The target is a HEAT repeat domain-containing protein from Streptomyces, possibly just one domain of it: MSSDDYASLSCEELRKILILADHEQDAGTVQIILRILANRHQPVKQALVDWAQQDPATSKSIAVVVNEALKGPVNCH

The starting binder is a nanobody, numbered sequentially along its chain: QVQLQESGGGLVQPGGSLRLSCTASESILIFSSIGWYRQISGKERELVARISILSGSTDYSDSVKGRFTITRDNTKNTVYLQMNSLKRGDTAVYYCNARLLLDGEYRDIWGQGTQVTVSS

In silico complex, binder last:
């Protein structure tokens, strides 16, 4: 699957795919979805920057971090 | 709610072909897998063909291998079952099934079914 396959999808569809890909340990798909969401939605981009600076031993999973960022006051389209 | 709509069933002679379509109300990329099951009258529903969406891997029952082909078209949110060399024993109601991860658990979504009748 290429990023073009996902680029036209809504943020809600991308969120569902991210959670599924993370659950199934499909790191390639996770990376594609994260890039699209971060480019489209600044709160996700910022959340990923913050997440990358955390201690891996104590940090939340990437899917949780992105899901929380999507629930914020700014809507993702 | 995600919905699945089957089409393409009908009456066909032995040796004929049909193509079934299953169209989802959302992108099929959200599913773990989509497949076709059939229920032959008086029997339990059985797997016919399934495609794992992320990997693209396919799985077929032995009774249809070499005759049926499952494919997908992500731009149309549709999965197809091409059914060639049909036999009277293929007569059944064919159901589309999608497997969706919801709240940490896999759930099955079923279409309404489409009748395939192989008869001369």
């Amino acid at each position: 699957m290429s990023s073009d396959d996902y680029a036209s999808l809504s943020c809600e569809e991308l969120r569902k795919i991210l959670i599924l890909a993370d659950h199934e340990q499909d790191a390639g798909t996770v990376q594609i979805i994260l890039r699209i969401l971060a480019n489209r939605h600044q709160p996700v981009k910022q959340a990923l920057v913050d997440w990358a600076q955390q201690d891996p031993a104590t940090s939340k999973s990437i899917a949780v971090v992105v899901n929380e960022a999507l629930k914020g006051p700014v809507n993702c389209h | 709610q995600v919905q699945l709509q089957e089409s393409g069933g009908g009456l066909v002679q032995p040796g004929g072909s049909l193509r079934l379509s299953c169209t989802a109300s959302e992108s099929i990329l959200i599913f773990s897998s989509i497949g076709w099951y059939r229920q032959i009258s008086g029997k339990e529903r059985e797997l016919v063909a399934r495609i794992s969406i992320l990997s693209g891997s396919t799985d077929y029952s032995d009774s249809v291998k070499g005759r049926f082909t499952i494919t997908r078209d992500n731009t149309k949110n549709t999965v197809y079952l091409q059914m060639n060399s049909l036999k009277r024993g293929d007569t059944a109601v064919y159901y589309c099934n999608a497997r969706l991860l919801l709240d940490g658990e896999y759930r099955d979504i079923w279409g309404q079914g489409t009748q395939v009748t192989v008869s001369s």

The site is mostly helical. The target offers a hydrophobic stretch, Ile17, Ile19, Leu20 and Ala21, with Glu13 and Lys16 before it and His23, Glu24 and Asp26 after it. The nanobody reaches this surface with all three CDR loops. The structures here are computed, not measured, so read every effect on binding as a prediction.

We begin in the binder's CDR1, where Ser32 to Ile ranks far worse than the starting design. The serine hydrogen-bonds to the target's Glu24, whereas the mutant has no reliable docked position. Isoleucine removes the hydroxyl and adds bulk beside a carboxylate, and either could be responsible.

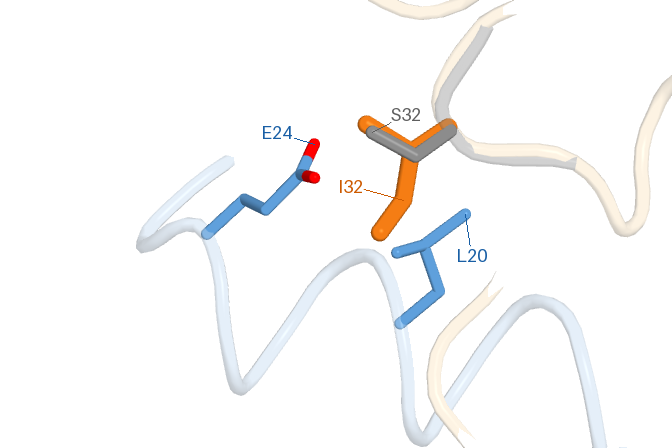
Ser32 to Ile, laid onto the earlier pose near the target's Leu20 and Glu24, with the old side chain gray, the new one orange and target residues blue. Here and below, any dashes link polar atoms that lie close in one sampled model; the text goes by what most predictions agree on, which may be fewer bonds.

In CDR2, Leu54 to Phe is computed to be highly unfavorable. Leucine rests against the target's Leu20 and Ala21, but with phenylalanine no convincing complex forms. Both are hydrophobic, so the rigid ring may be the wrong shape.

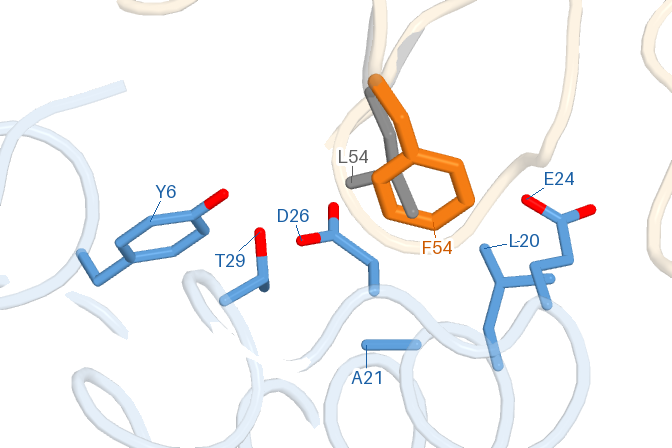
Leu54 to Phe, overlaid on the earlier pose, with target residues including Leu20, Ala21 and Glu24.

Leu29 to Asp, in CDR1, is predicted to be severely damaging. The leucine lies against the target's Met1, Asp5 and Tyr6, and the mutant's placement is uncertain. Aspartate probably gives up hydrophobic packing while bringing a negative charge close to Asp5.

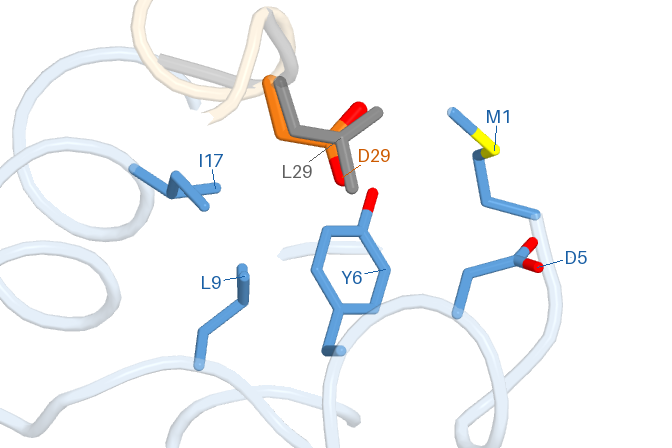
Leu29 to Asp, overlaid on the earlier pose beside the target's Met1, Asp5 and Tyr6.

Next door, Ile30 to Arg gives what is expected to be a much weaker binder. Isoleucine nestles among the target's Glu13, Lys16 and Ile17, while the arginine candidate finds no dependable pose. A long, charged side chain may fit this spot poorly, especially next to Lys16.

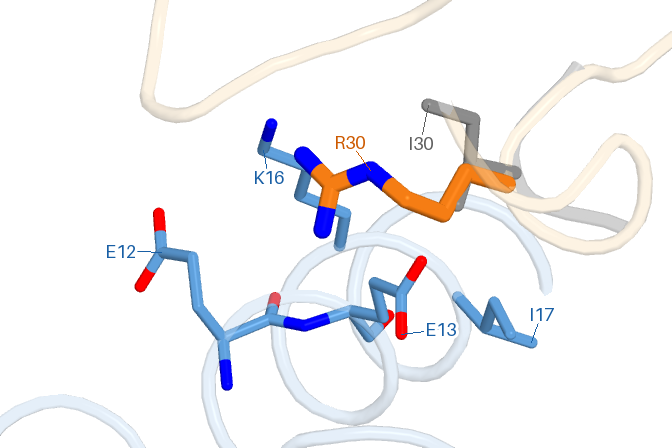
Ile30 to Arg, overlaid on the earlier pose near the target's Glu13, Lys16 and Ile17.

Ser27 to Leu, also in CDR1, underperforms badly in silico. The serine's backbone hydrogen-bonds to the target's Glu13, and with leucine the docking becomes uncertain. Leucine could in principle make the same bond, so I suspect its bulk keeps the loop from approaching closely.

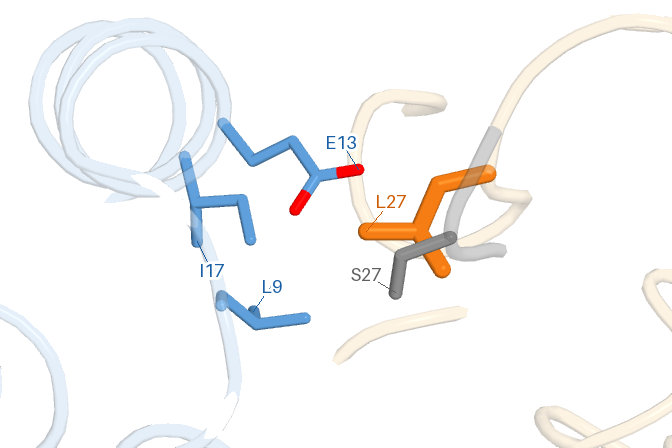
Ser27 to Leu, with the target's Leu9, Glu13 and Ile17.

Ile53 to Pro, in CDR2, ranks better and becomes the incumbent. Isoleucine has no consistent contact with the target, and proline only grazes the target's Met1, so the changes of interest lie elsewhere. The binder's Leu54 leaves the target's Ala21 and gains contact with Tyr6 and Ile17. The binder's Ser32 trades its hydrogen bond to Glu24 for packing against Leu20. Proline restricts the backbone, and it plausibly helps by reshaping the loop. The candidates that follow carry it.

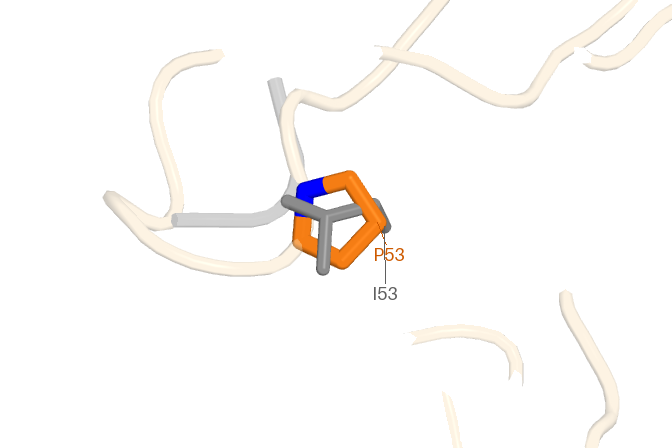
Ile53 to Pro, with no target residue near enough to be drawn.

In CDR3, Arg107 to Glu is predicted to be tolerated, with no real gain, so the incumbent stays. Neither side chain makes lasting contact with the target, which is probably why reversing the charge matters so little.

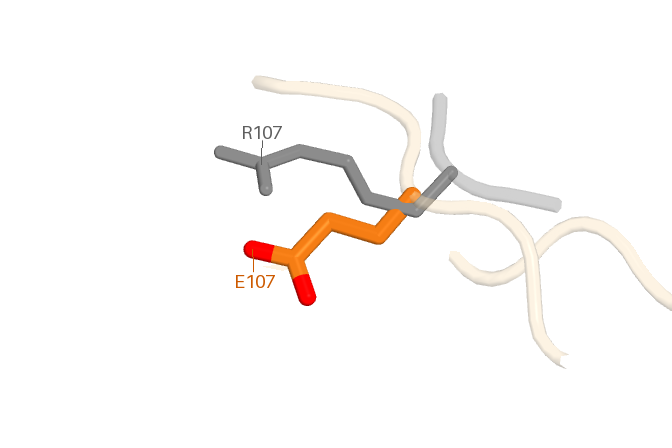
Arg107 to Glu, with no target residue close enough to show.

One position back, Tyr106 to Arg is computed to be strongly unfavorable. In the incumbent, this tyrosine leans on the target's His23 and hydrogen-bonds to both His23 and Glu24. Arginine could in principle pair with Glu24, yet no reliable complex emerges. Charge apparently cannot replace the ring and its hydroxyl.

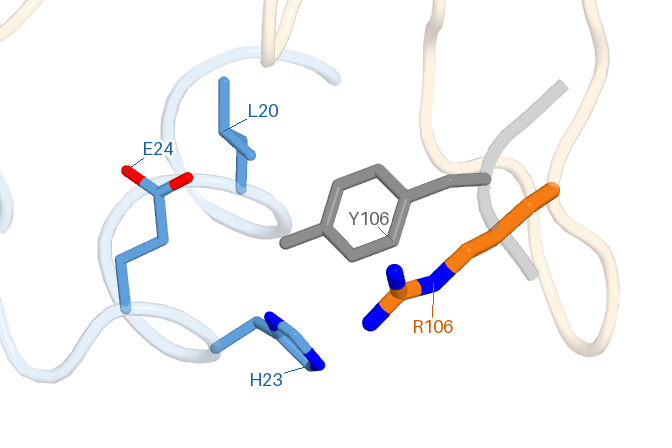
Tyr106 to Arg, beside the target's Leu20, His23 and Glu24.

Tyr106 to Pro ranks far below the incumbent. The mutant has no well-defined pose to inspect, but proline lacks the reach and the hydroxyl that engage the target's His23 and Glu24. It may also distort CDR3.

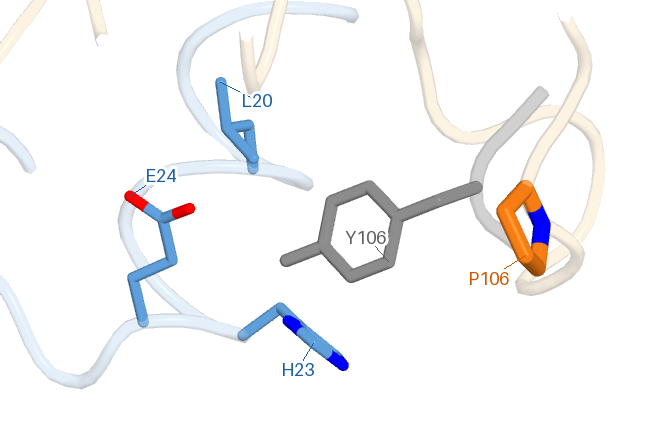
Tyr106 to Pro, near the target's Leu20, His23 and Glu24.

With Tyr106 to Leu, we expect a far weaker binder. Leucine keeps none of the tyrosine's contacts with the target's His23 and Glu24, and the binder's Leu54 shifts from Ile17 toward Ala21. Hydrophobicity alone seems insufficient here.

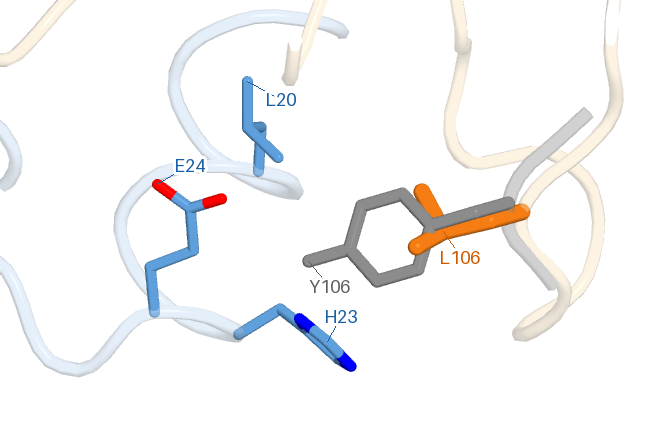
Tyr106 to Leu, with the target's Leu20, His23 and Glu24.

Back in CDR1, Ser27 to Pro underperforms in silico. Proline packs against the target's Leu9 and Glu13, but the backbone hydrogen bond to Glu13 disappears, consistent with proline having no amide hydrogen. The binder's Ile30 also loses Glu13, while Leu54 picks up Ala21. Taken with the leucine result, this suggests position 27 needs both a small side chain and a backbone free to hydrogen-bond.

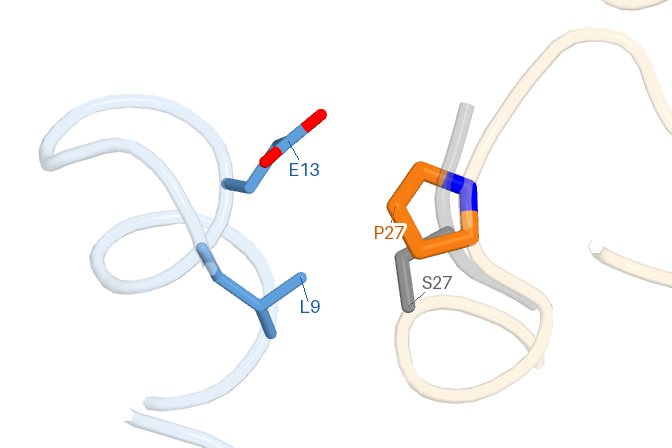
Ser27 to Pro, against the target's Leu9 and Glu13.

Ile30 to Met is predicted to be very damaging. Of the three target residues that isoleucine touches, methionine keeps Lys16 and loses Glu13 and Ile17. The rest of CDR1 shifts too: Ser27 loses its backbone bond, Glu26 moves away from the target's Glu13, and Ser32 swaps Leu20 for a hydrogen bond to Glu24. Like arginine, methionine is long and flexible, and it may be unable to seat the loop as isoleucine does.

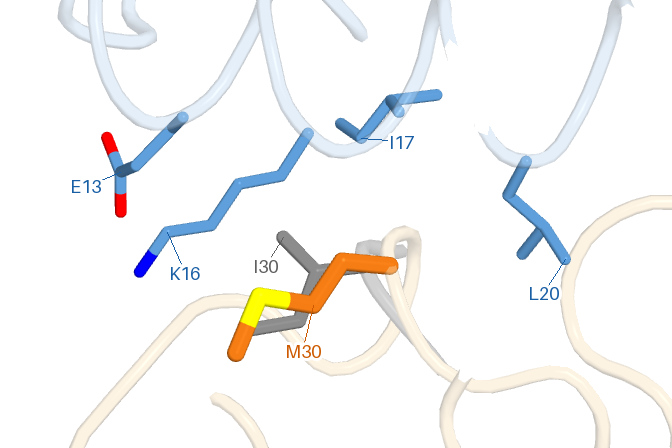
Ile30 to Met, among the target's Glu13, Lys16, Ile17 and Leu20.

Tyr106 to His ranks worse than the incumbent. Histidine fails to hold the target's His23 or Glu24, and the binder's Leu54 loses Ile17. The penalty is milder than with arginine, proline or leucine, perhaps because a polar ring is closer to tyrosine, though it seems too short to do the same job.

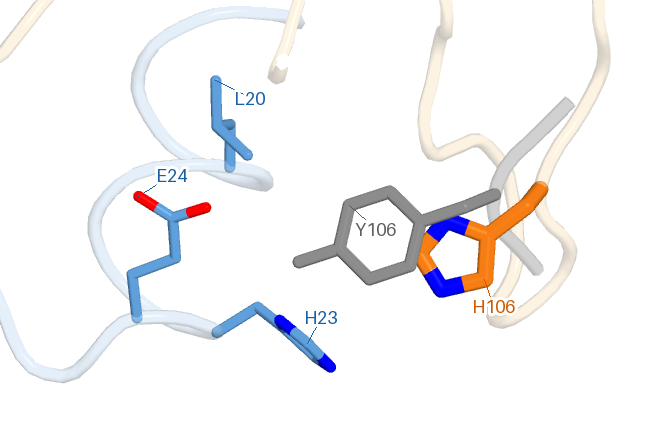
Tyr106 to His, near the target's Leu20, His23 and Glu24.

Glu26 to Arg, in the binder's CDR1, is computed to be sharply unfavorable. The glutamate sits near the target's like-charged Glu13 but also forms a salt bridge with Lys16. With arginine, no trustworthy pose remains. Losing the bridge and facing Lys16 with a positive charge probably outweighs any attraction to Glu13.

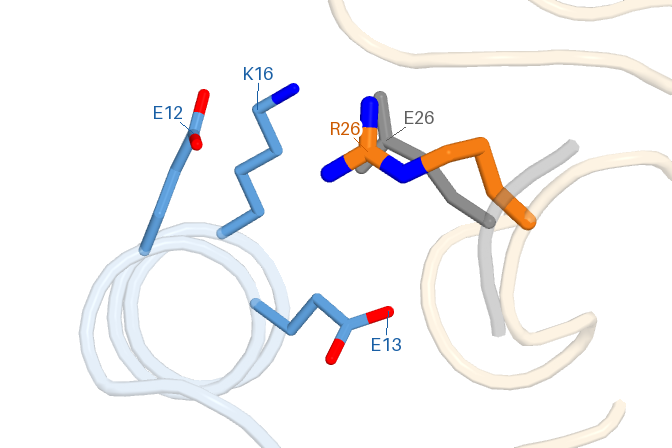
Glu26 to Arg, with the target's Glu12, Glu13 and Lys16.

Gly104 to Leu, in CDR3, ranks about level with the incumbent and is not kept. Glycine just brushes the target's His23, and leucine only skims Ile19 and His23. There appears to be room at this edge but little to grip.

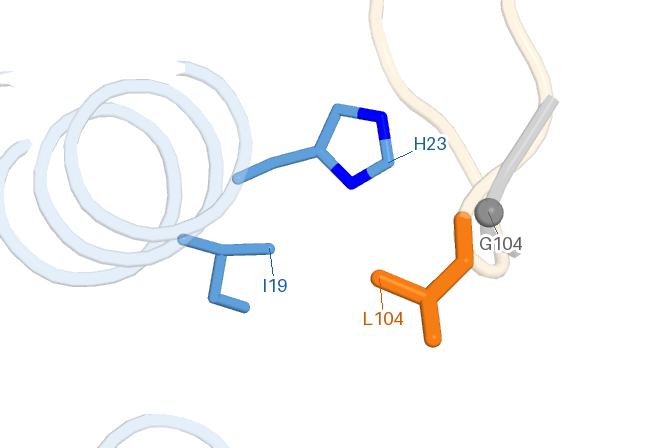
Gly104 to Leu, beside the target's Ile19 and His23.

Ile30 to Val is predicted to be tolerated, about matching the incumbent without replacing it. Valine still packs against the target's Glu13 and Lys16, although it no longer reaches Ile17. Set against arginine and methionine, this points to a compact, beta-branched shape as the important feature.

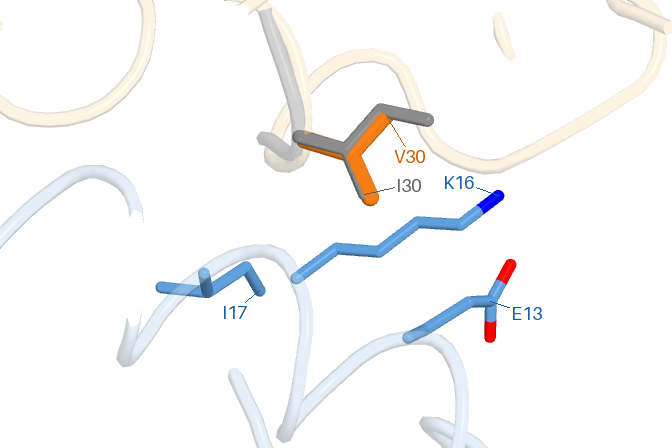
Ile30 to Val, with the target's Glu13, Lys16 and Ile17.

Leu54 to Arg, in CDR2, outperforms the incumbent by a wide margin in silico and takes its place. Where leucine packs against the target's Tyr6 and Ile17, arginine lies along Leu20 and Ala21 and forms salt bridges with Glu24 and Asp26. It seems to suit this spot twice over, with a flexible hydrocarbon stem for the hydrophobic surface and a charged tip for the acids beyond. Phenylalanine offers no such charge, though it was tried before Pro53 was present.

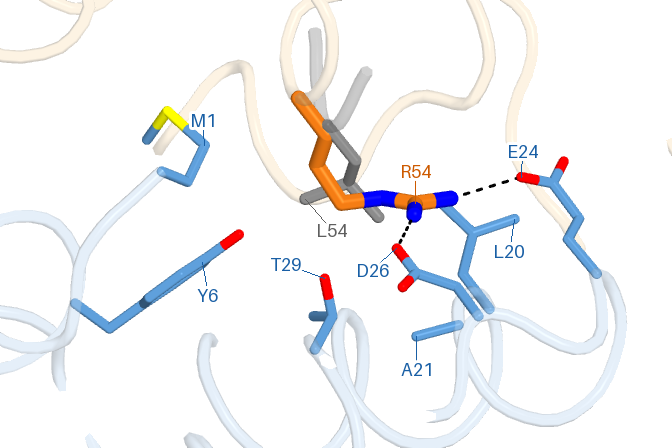
Leu54 to Arg, with target residues including Leu20, Ala21, Glu24 and Asp26.

The best design overall therefore carries two mutations, Ile53 to Pro and Leu54 to Arg. It ranks far better than the start, and its interface is predicted with confidence: QVQLQESGGGLVQPGGSLRLSCTASESILIFSSIGWYRQISGKERELVARISPRSGSTDYSDSVKGRFTITRDNTKNTVYLQMNSLKRGDTAVYYCNARLLLDGEYRDIWGQGTQVTVSS

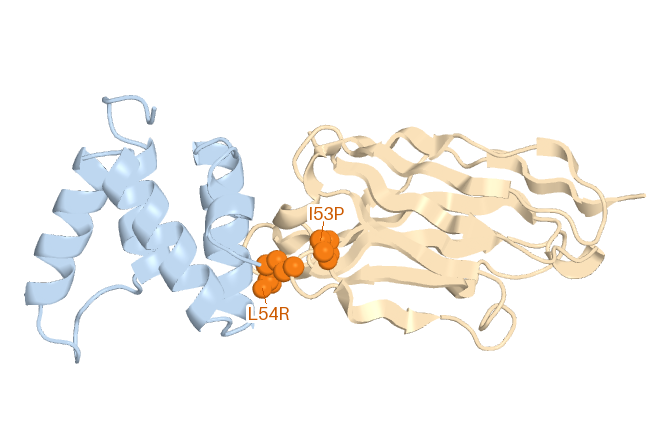
The final complex, with the target pale blue, the binder pale orange and the mutated side chains as orange spheres.

So what does this target want from a binder? In CDR1, the predictions favor an acid at 26 to pair with the target's Lys16, a small serine at 27 whose backbone bonds to Glu13, and a hydrophobic residue at 29 against Met1, Tyr6 and Ile17. They favor isoleucine or valine at 30, and serine over isoleucine at 32, beside Leu20.

In CDR2, they favor proline at 53 followed by arginine at 54, which crosses the target's Leu20 and Ala21 to reach Glu24 and Asp26. That arginine was only tested with the proline in place. In CDR3, they favor tyrosine at 106 for His23 and Glu24. The binder's Leu101 covers Ile19, Leu20 and His23 but was never varied, while 104 and 107 each accept the one mutation tried.

The predictions argue against positive charge at 26, bulk or proline at 27, an acid at 29, long side chains at 30, phenylalanine at 54 and all four replacements tried for Tyr106. Arginine is favored only at 54, where it can both lie on hydrophobic surface and reach the target's acids.